# Mutating an antibody Fv against a DNA repair methyltransferase

The target is methylated-DNA--[protein]-cysteine S-methyltransferase from Candidatus Peribacteria.

Target sequence: MHRKAILQWAAAHIEKADLSSALRSKALRELERYFSGSCSCRMDVPLPGTAFQRLVWRSLIRVPFGHTITYGELATRIGHPRAARAVGTALRKNPLPILVPCHRVVPASGGIGEYVGGTPRKRWLLQFERTGR

Starting Fv, numbered sequentially along each chain: VH: EVQLQQSGAELVKPGASVKLSCTASGFTLTSYDMHWVKQRPEQGLEWIGRIDPKAGGARYDPKFQGKATITADTSSNSAYLQVSSLTSEDTAVYYCARSIRTTLTMDYWGQGTSVTVSS VL: DIQMTQTTSSLSASLGDRVTISCRASQDVDSYLNWYQQKPDGTVKLLIYYAKKLQSGVPSRFSGSGSGTDYSLTISNLEQEDVATYFCQQLYSVSFTFGGGTKLEIK

All structures and changes in binding here are predictions, not measurements.

## Design 1: VH R50T

VH Arg50, in CDR-H2, lies against target Arg130 and hydrogen-bonds to the backbone of target Glu129 and Arg130. Does R50T raise, lower or preserve predicted binding?

Result: It lowers it sharply, and no reliable pose emerges. Threonine is probably too short to reach that backbone.

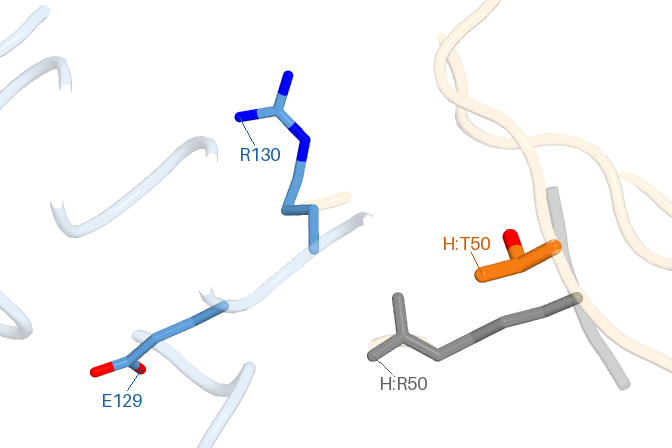
VH R50T near target Glu129 and Arg130, with the old side chain gray, the new one orange and the target blue. Each close-up shows one of several predicted models, with close polar atoms joined by dashes; a bond that most other predictions lack is treated as absent in the text.

## Design 2: VH R59Y

VH Arg59, in CDR-H2, touches target Phe65, Arg130 and Thr131 and hydrogen-bonds to the backbone of target Phe128 and Glu129. Does R59Y retain, exceed or fall short of the starting design's predicted binding?

Result: It falls far short, leaving the pose uncertain. A rigid ring likely cannot replace arginine's flexible reach and multiple hydrogen-bond donors.

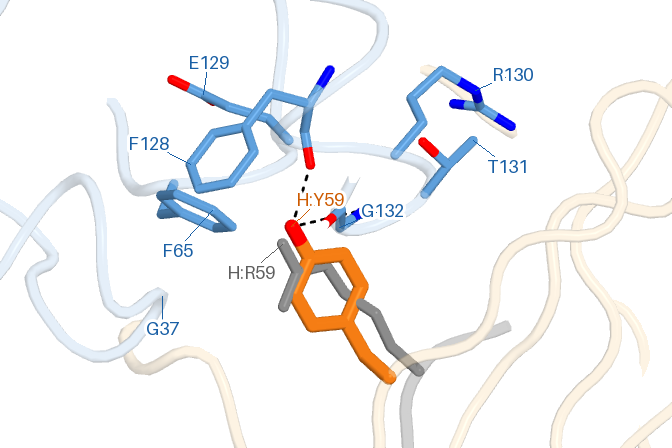
VH R59Y with target Phe65 and Phe128 through Thr131.

## Design 3: VH R101M, VH T102S and VL L91F

In CDR-H3, VH Arg101 sits near the like-charged target Arg130, and VH Thr102 pairs backbones with target Thr68. The backbone of VL Leu91, in CDR-L3, hydrogen-bonds to target His67. Do R101M, T102S and L91F hurt predicted binding?

Result: Yes, badly. With no dependable pose and three simultaneous mutations, the cause is unresolved.

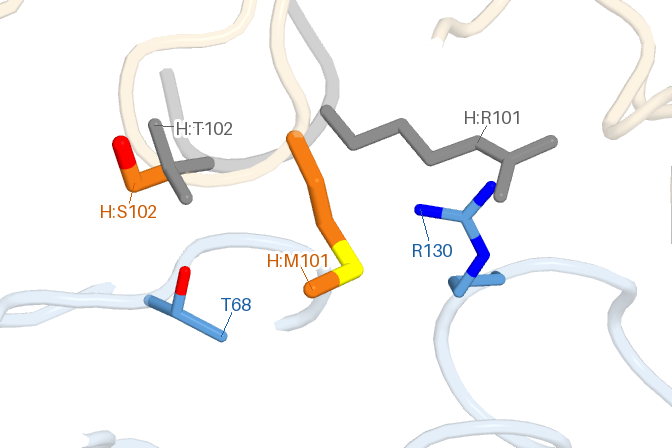
VH R101M and T102S with target Thr68 and Arg130.

## Design 4: VL Y32W

VL Tyr32, in CDR-L1, rests on target Pro64 and His67 and hydrogen-bonds to target Arg77. Is Y32W predicted to be a help, a hindrance or neither?

Result: Neither, really, so tyrosine stays. Tryptophan keeps the packing, although VL residues 32 and 50 both lose hydrogen bonds to target Arg77. The ring may matter more here than the hydroxyl.

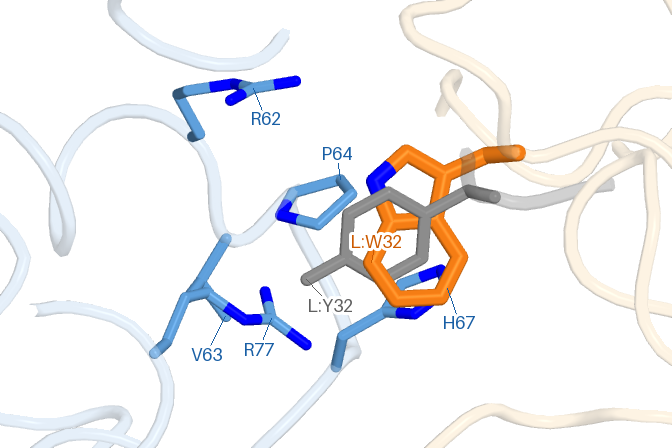
VL Y32W with target Pro64, His67 and Arg77.

## Design 5: VH G57E

VH Gly57, in CDR-H2, only grazes target Thr131. What happens to predicted binding with G57E?

Result: It decreases greatly, and the complex cannot be placed reliably. The loop may need glycine's backbone freedom or lack room for glutamate.

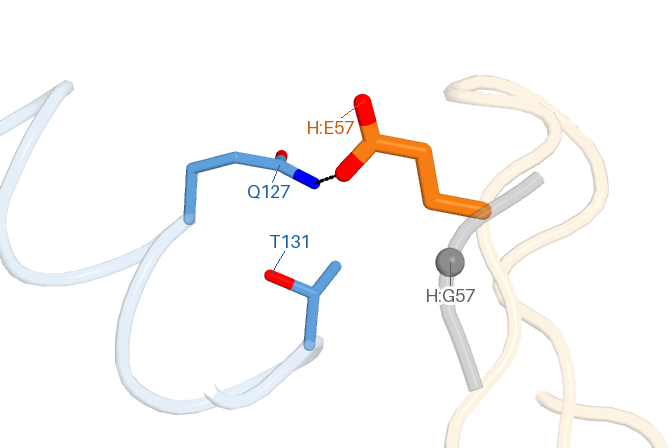
VH G57E near target Gln127 and Thr131.

## Design 6: VL D30A

VL Asp30, in CDR-L1, lies against target Arg62 and forms a salt bridge with it. How does D30A affect predicted recognition?

Result: Recognition improves, and this becomes the best design so far. Alanine still touches target Arg62, and VL Tyr32 gains contact with target Val63. A smaller side chain may let the loop settle closer, outweighing the lost salt bridge.

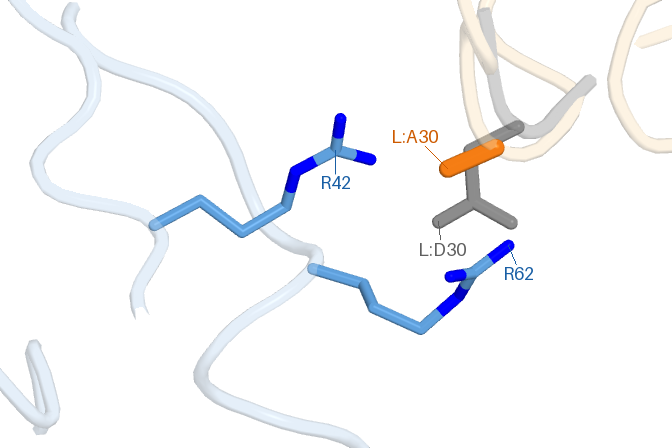
VL D30A with target Arg42 and Arg62.

## Design 7: VL L91Y

VL Leu91 holds target His67 through a backbone hydrogen bond. Does L91Y raise, lower or preserve predicted binding?

Result: It lowers it. Tyrosine keeps the bond and adds packing on target His67, but VL Tyr32 loses target Val63. The ring may crowd its neighbors.

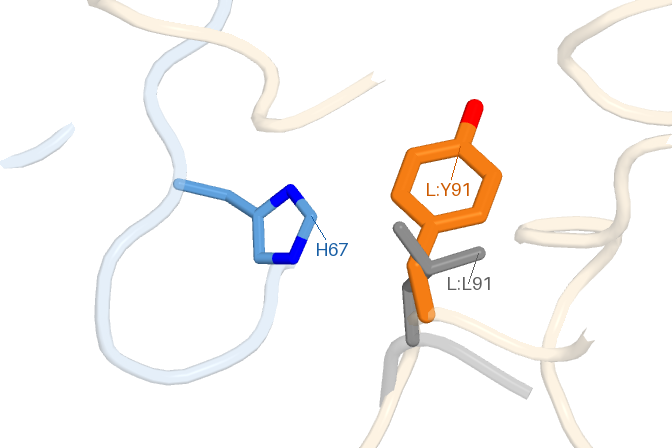
VL L91Y beside target His67.

## Design 8: VL D28G

VL Asp28, in CDR-L1, forms salt bridges with target Arg42 and Arg62. Does D28G retain, exceed or fall short of the predicted binding of the best design so far?

Result: It falls short. Glycine makes no lasting target contact, suggesting that this acid, unlike the former VL Asp30, is worth keeping.

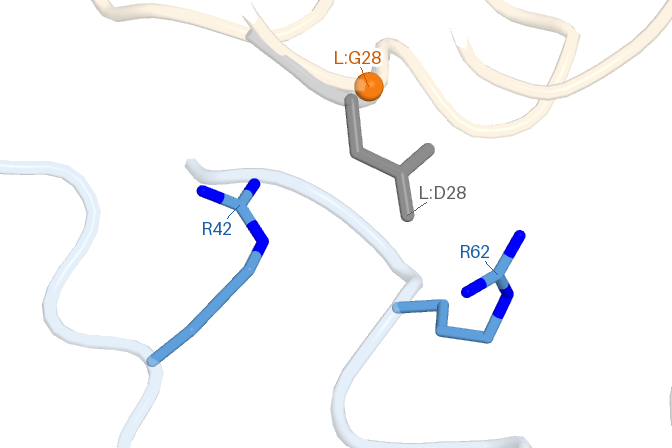
VL D28G with target Arg42 and Arg62.

## Design 9: VH S99G, R101K and L104F

In CDR-H3, VH Ser99 has no persistent target contact, VH Arg101 lies against target Arg130, and VH Leu104 touches target His67. Do S99G, R101K and L104F hurt predicted binding?

Result: No, they help, and all three carry forward. VH Gly99 stays clear of the target, VH Lys101 adds a backbone hydrogen bond with target Arg130, and VH Phe104 covers target Gly66 as well as His67. These gains may outweigh VH Arg59's lost backbone bonds, but no single mutation can be credited.

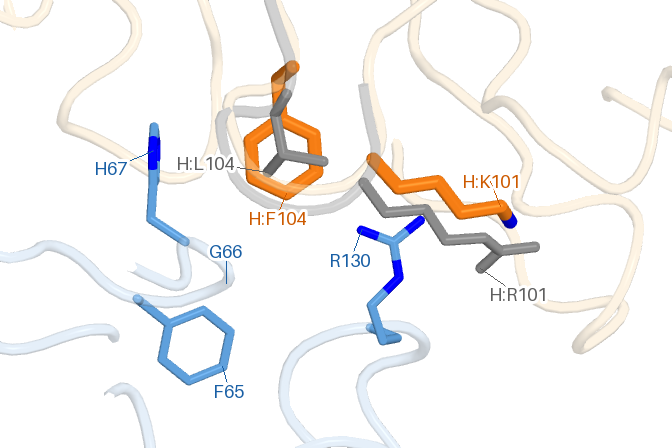
VH R101K and L104F with target Gly66, His67 and Arg130.

## Design 10: VL A30H, Y32F and Y92L

VL Ala30 touches target Arg62, while VL Tyr32 contacts target Pro64, His67 and Arg77. VL Tyr92, in CDR-L3, rests on target Pro64 and hydrogen-bonds to target Arg42. Are A30H, Y32F and Y92L predicted to be a help, a hindrance or neither?

Result: A severe hindrance, with no trustworthy pose. Added bulk at VL 30, two missing hydroxyls or the lost ring at VL 92 could each contribute.

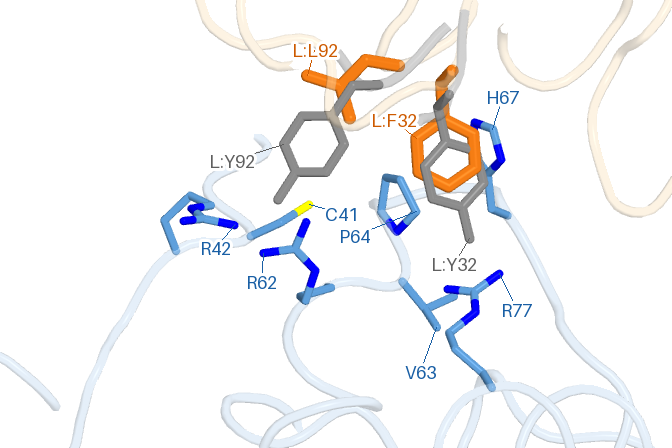
VL Y32F and Y92L with target Arg42, Pro64, His67 and Arg77.

## Design 11: VH A55I

VH Ala55, in CDR-H2, just brushes target Gln127 and Thr131. What happens to predicted binding with A55I?

Result: It increases, giving a new best design so far. Isoleucine packs against target Arg130 and Thr131, probably filling space that alanine leaves open. VH Arg59 also gains a hydrogen bond to the backbone of target Gly37.

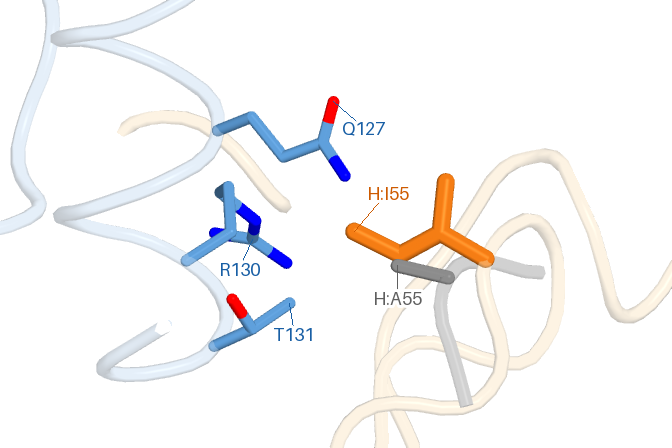
VH A55I with target Gln127, Arg130 and Thr131.

## Design 12: VH T102D

VH Thr102 makes a backbone-to-backbone hydrogen bond with target Thr68. How does T102D affect predicted recognition?

Result: Recognition suffers. Aspartate keeps the bond and adds packing on target Thr68, so the contacts do not explain the decline.

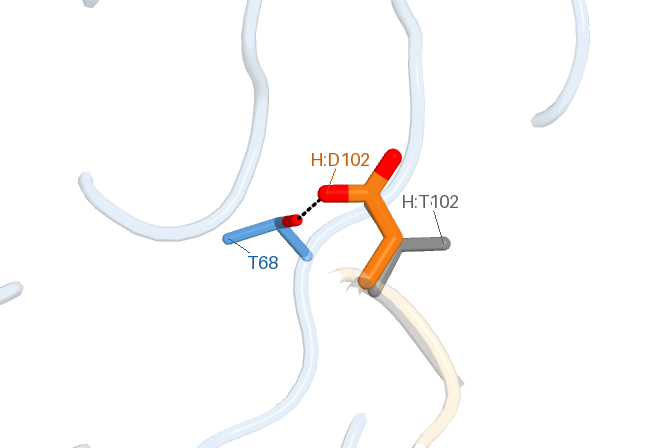
VH T102D beside target Thr68.

## Design 13: VH D33Y

VH Asp33, in CDR-H1, forms a salt bridge with target Arg130. Does D33Y raise, lower or preserve predicted binding?

Result: It lowers it greatly. Tyrosine scarcely reaches target Arg130, which also loses its packing with VH Ile55 and its hydrogen bond with VH Lys101. The acid likely positions this arginine for its other partners.

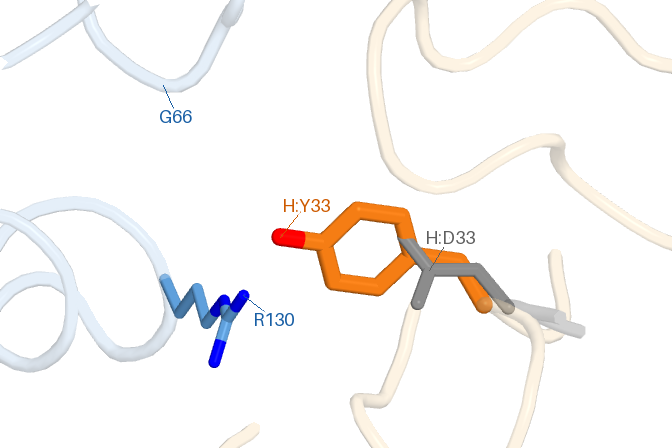
VH D33Y with target Gly66 and Arg130.

## Design 14: VL A30L

VL Ala30 sits against target Arg62. Does A30L retain, exceed or fall short of the predicted binding of the best design so far?

Result: It falls short. Leucine touches target Arg42 as well as Arg62, but two salt bridges disappear: VL Asp28 to target Arg62, and VL Lys53 to target Glu73. Its bulk may displace these charged pairs.

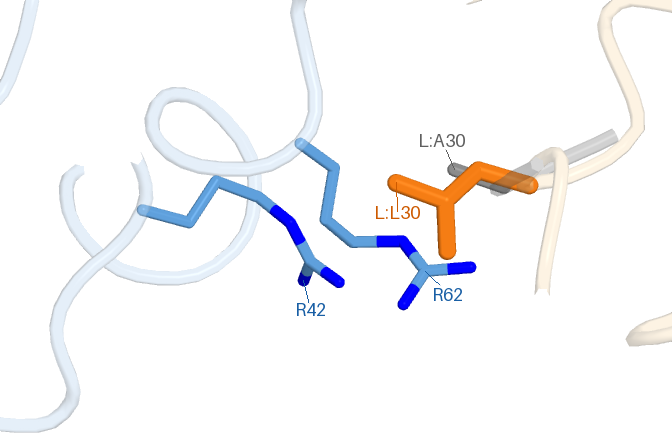
VL A30L with target Arg42 and Arg62.

## Design 15: VL Y92N

VL Tyr92 now packs against target Ser40 and Pro64, with a backbone hydrogen bond to that serine. Does Y92N hurt predicted binding?

Result: Yes, severely. Asparagine trades those contacts for a hydrogen bond to target Arg42, and VL Lys53 again loses target Glu73. A small polar group seems a poor substitute for a ring against proline.

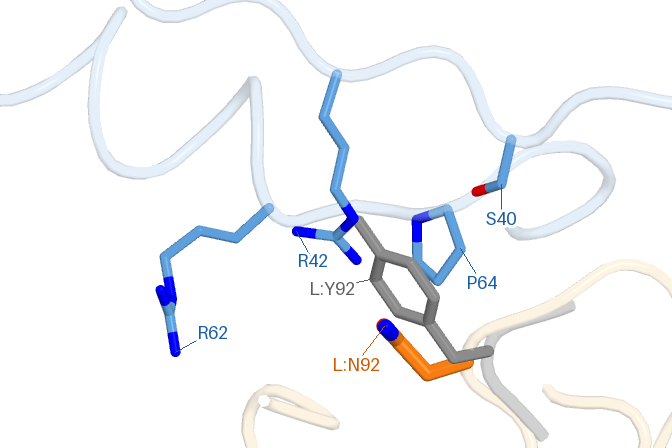
VL Y92N with target Ser40, Arg42 and Pro64.

## Design 16: VH D33F, VH F104G and VL K53R

VH Asp33 pairs with target Arg130, VH Phe104 covers target Gly66 and His67, and VL Lys53, in CDR-L2, pairs with target Glu73. Are D33F, F104G and K53R predicted to be a help, a hindrance or neither?

Result: A major hindrance. VL Arg53 keeps its salt bridge, but VH Phe33 offers target Arg130 only packing. VH Gly104 loses contact, although VH Thr103 and VL Phe96 now reach target His67. Design 13 suggests that replacing the acid could suffice, but the effects are not separated here.

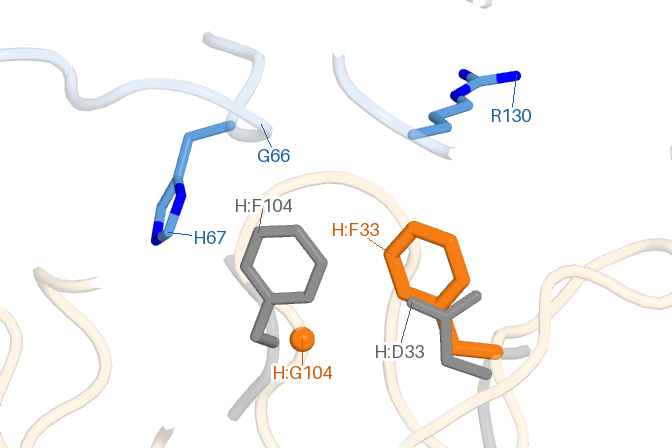
VH F104G and D33F with target Gly66, His67 and Arg130.

## Design 17: VH D52K, VL Y50I and VL Y92R

VH Asp52, in CDR-H2, forms a salt bridge with target Arg130. VL Tyr50, in CDR-L2, packs against and hydrogen-bonds to target Arg77, and VL Tyr92 contacts target Ser40 and Pro64. What happens to predicted binding with D52K, Y50I and Y92R?

Result: It decreases steeply, and no credible pose remains. Two rings vanish and two positive charges arrive near target arginines, any of which might be responsible.

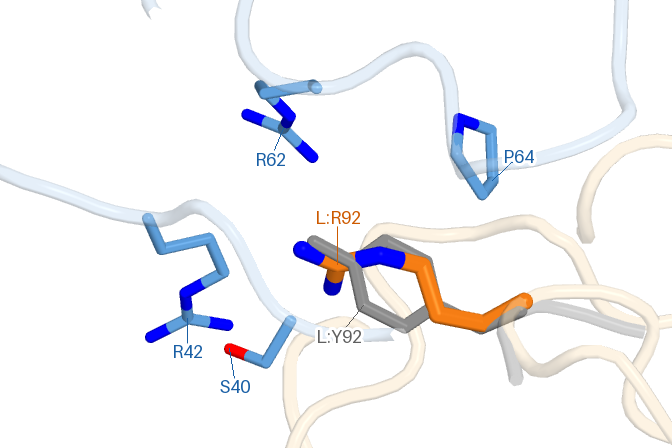
VL Y92R with target Ser40, Arg42, Arg62 and Pro64.

## The best design overall

Design 11 is the best, carrying VL D30A and VH A55I, S99G, R101K and L104F. Its interface is modelled with confidence, and its predicted binding is far better than the starting design's.

Final sequence: VH: EVQLQQSGAELVKPGASVKLSCTASGFTLTSYDMHWVKQRPEQGLEWIGRIDPKIGGARYDPKFQGKATITADTSSNSAYLQVSSLTSEDTAVYYCARGIKTTFTMDYWGQGTSVTVSS VL: DIQMTQTTSSLSASLGDRVTISCRASQDVASYLNWYQQKPDGTVKLLIYYAKKLQSGVPSRFSGSGSGTDYSLTISNLEQEDVATYFCQQLYSVSFTFGGGTKLEIK

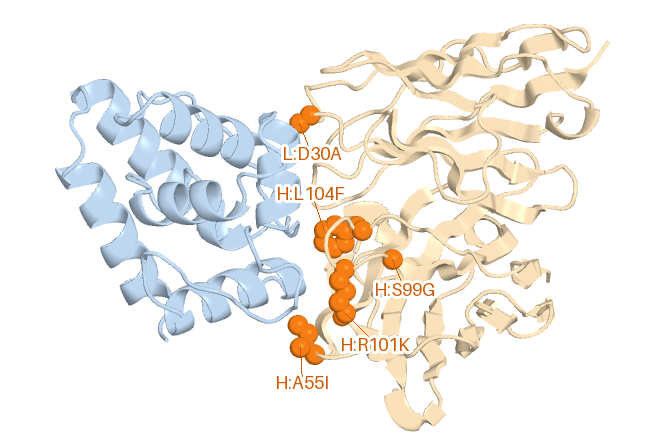
The final complex, with the target pale blue, the binder pale orange and the mutated side chains as orange spheres.

## What this target wants

Around the helical target residues Arg130 and Thr131, the predictions favor acids at VH 33 and 52 and a larger hydrophobic side chain, isoleucine, at VH 55. They also favor arginines at VH 50 and 59, which reach the target's backbone, and glycine at VH 57.

Along the target loop from Val63 to Thr68, they favor aromatic rings at VL 32 and 92, with leucine at VL 91 and threonine at VH 102 supplying backbone hydrogen bonds. VH Gly99, Lys101 and Phe104 are supported only as a set.

Near target Arg42 and Arg62, they favor an acid at VL 28 and a small side chain at VL 30. VL Tyr50 and Lys53 engage target Arg77 and Glu73, though neither is mutated alone.

The predictions argue against replacing VH Asp33 with a ring, adding bulk at VL 30 or 91, removing the ring at VL 92, or placing an acid at VH 57 or 102, even on this arginine-rich surface.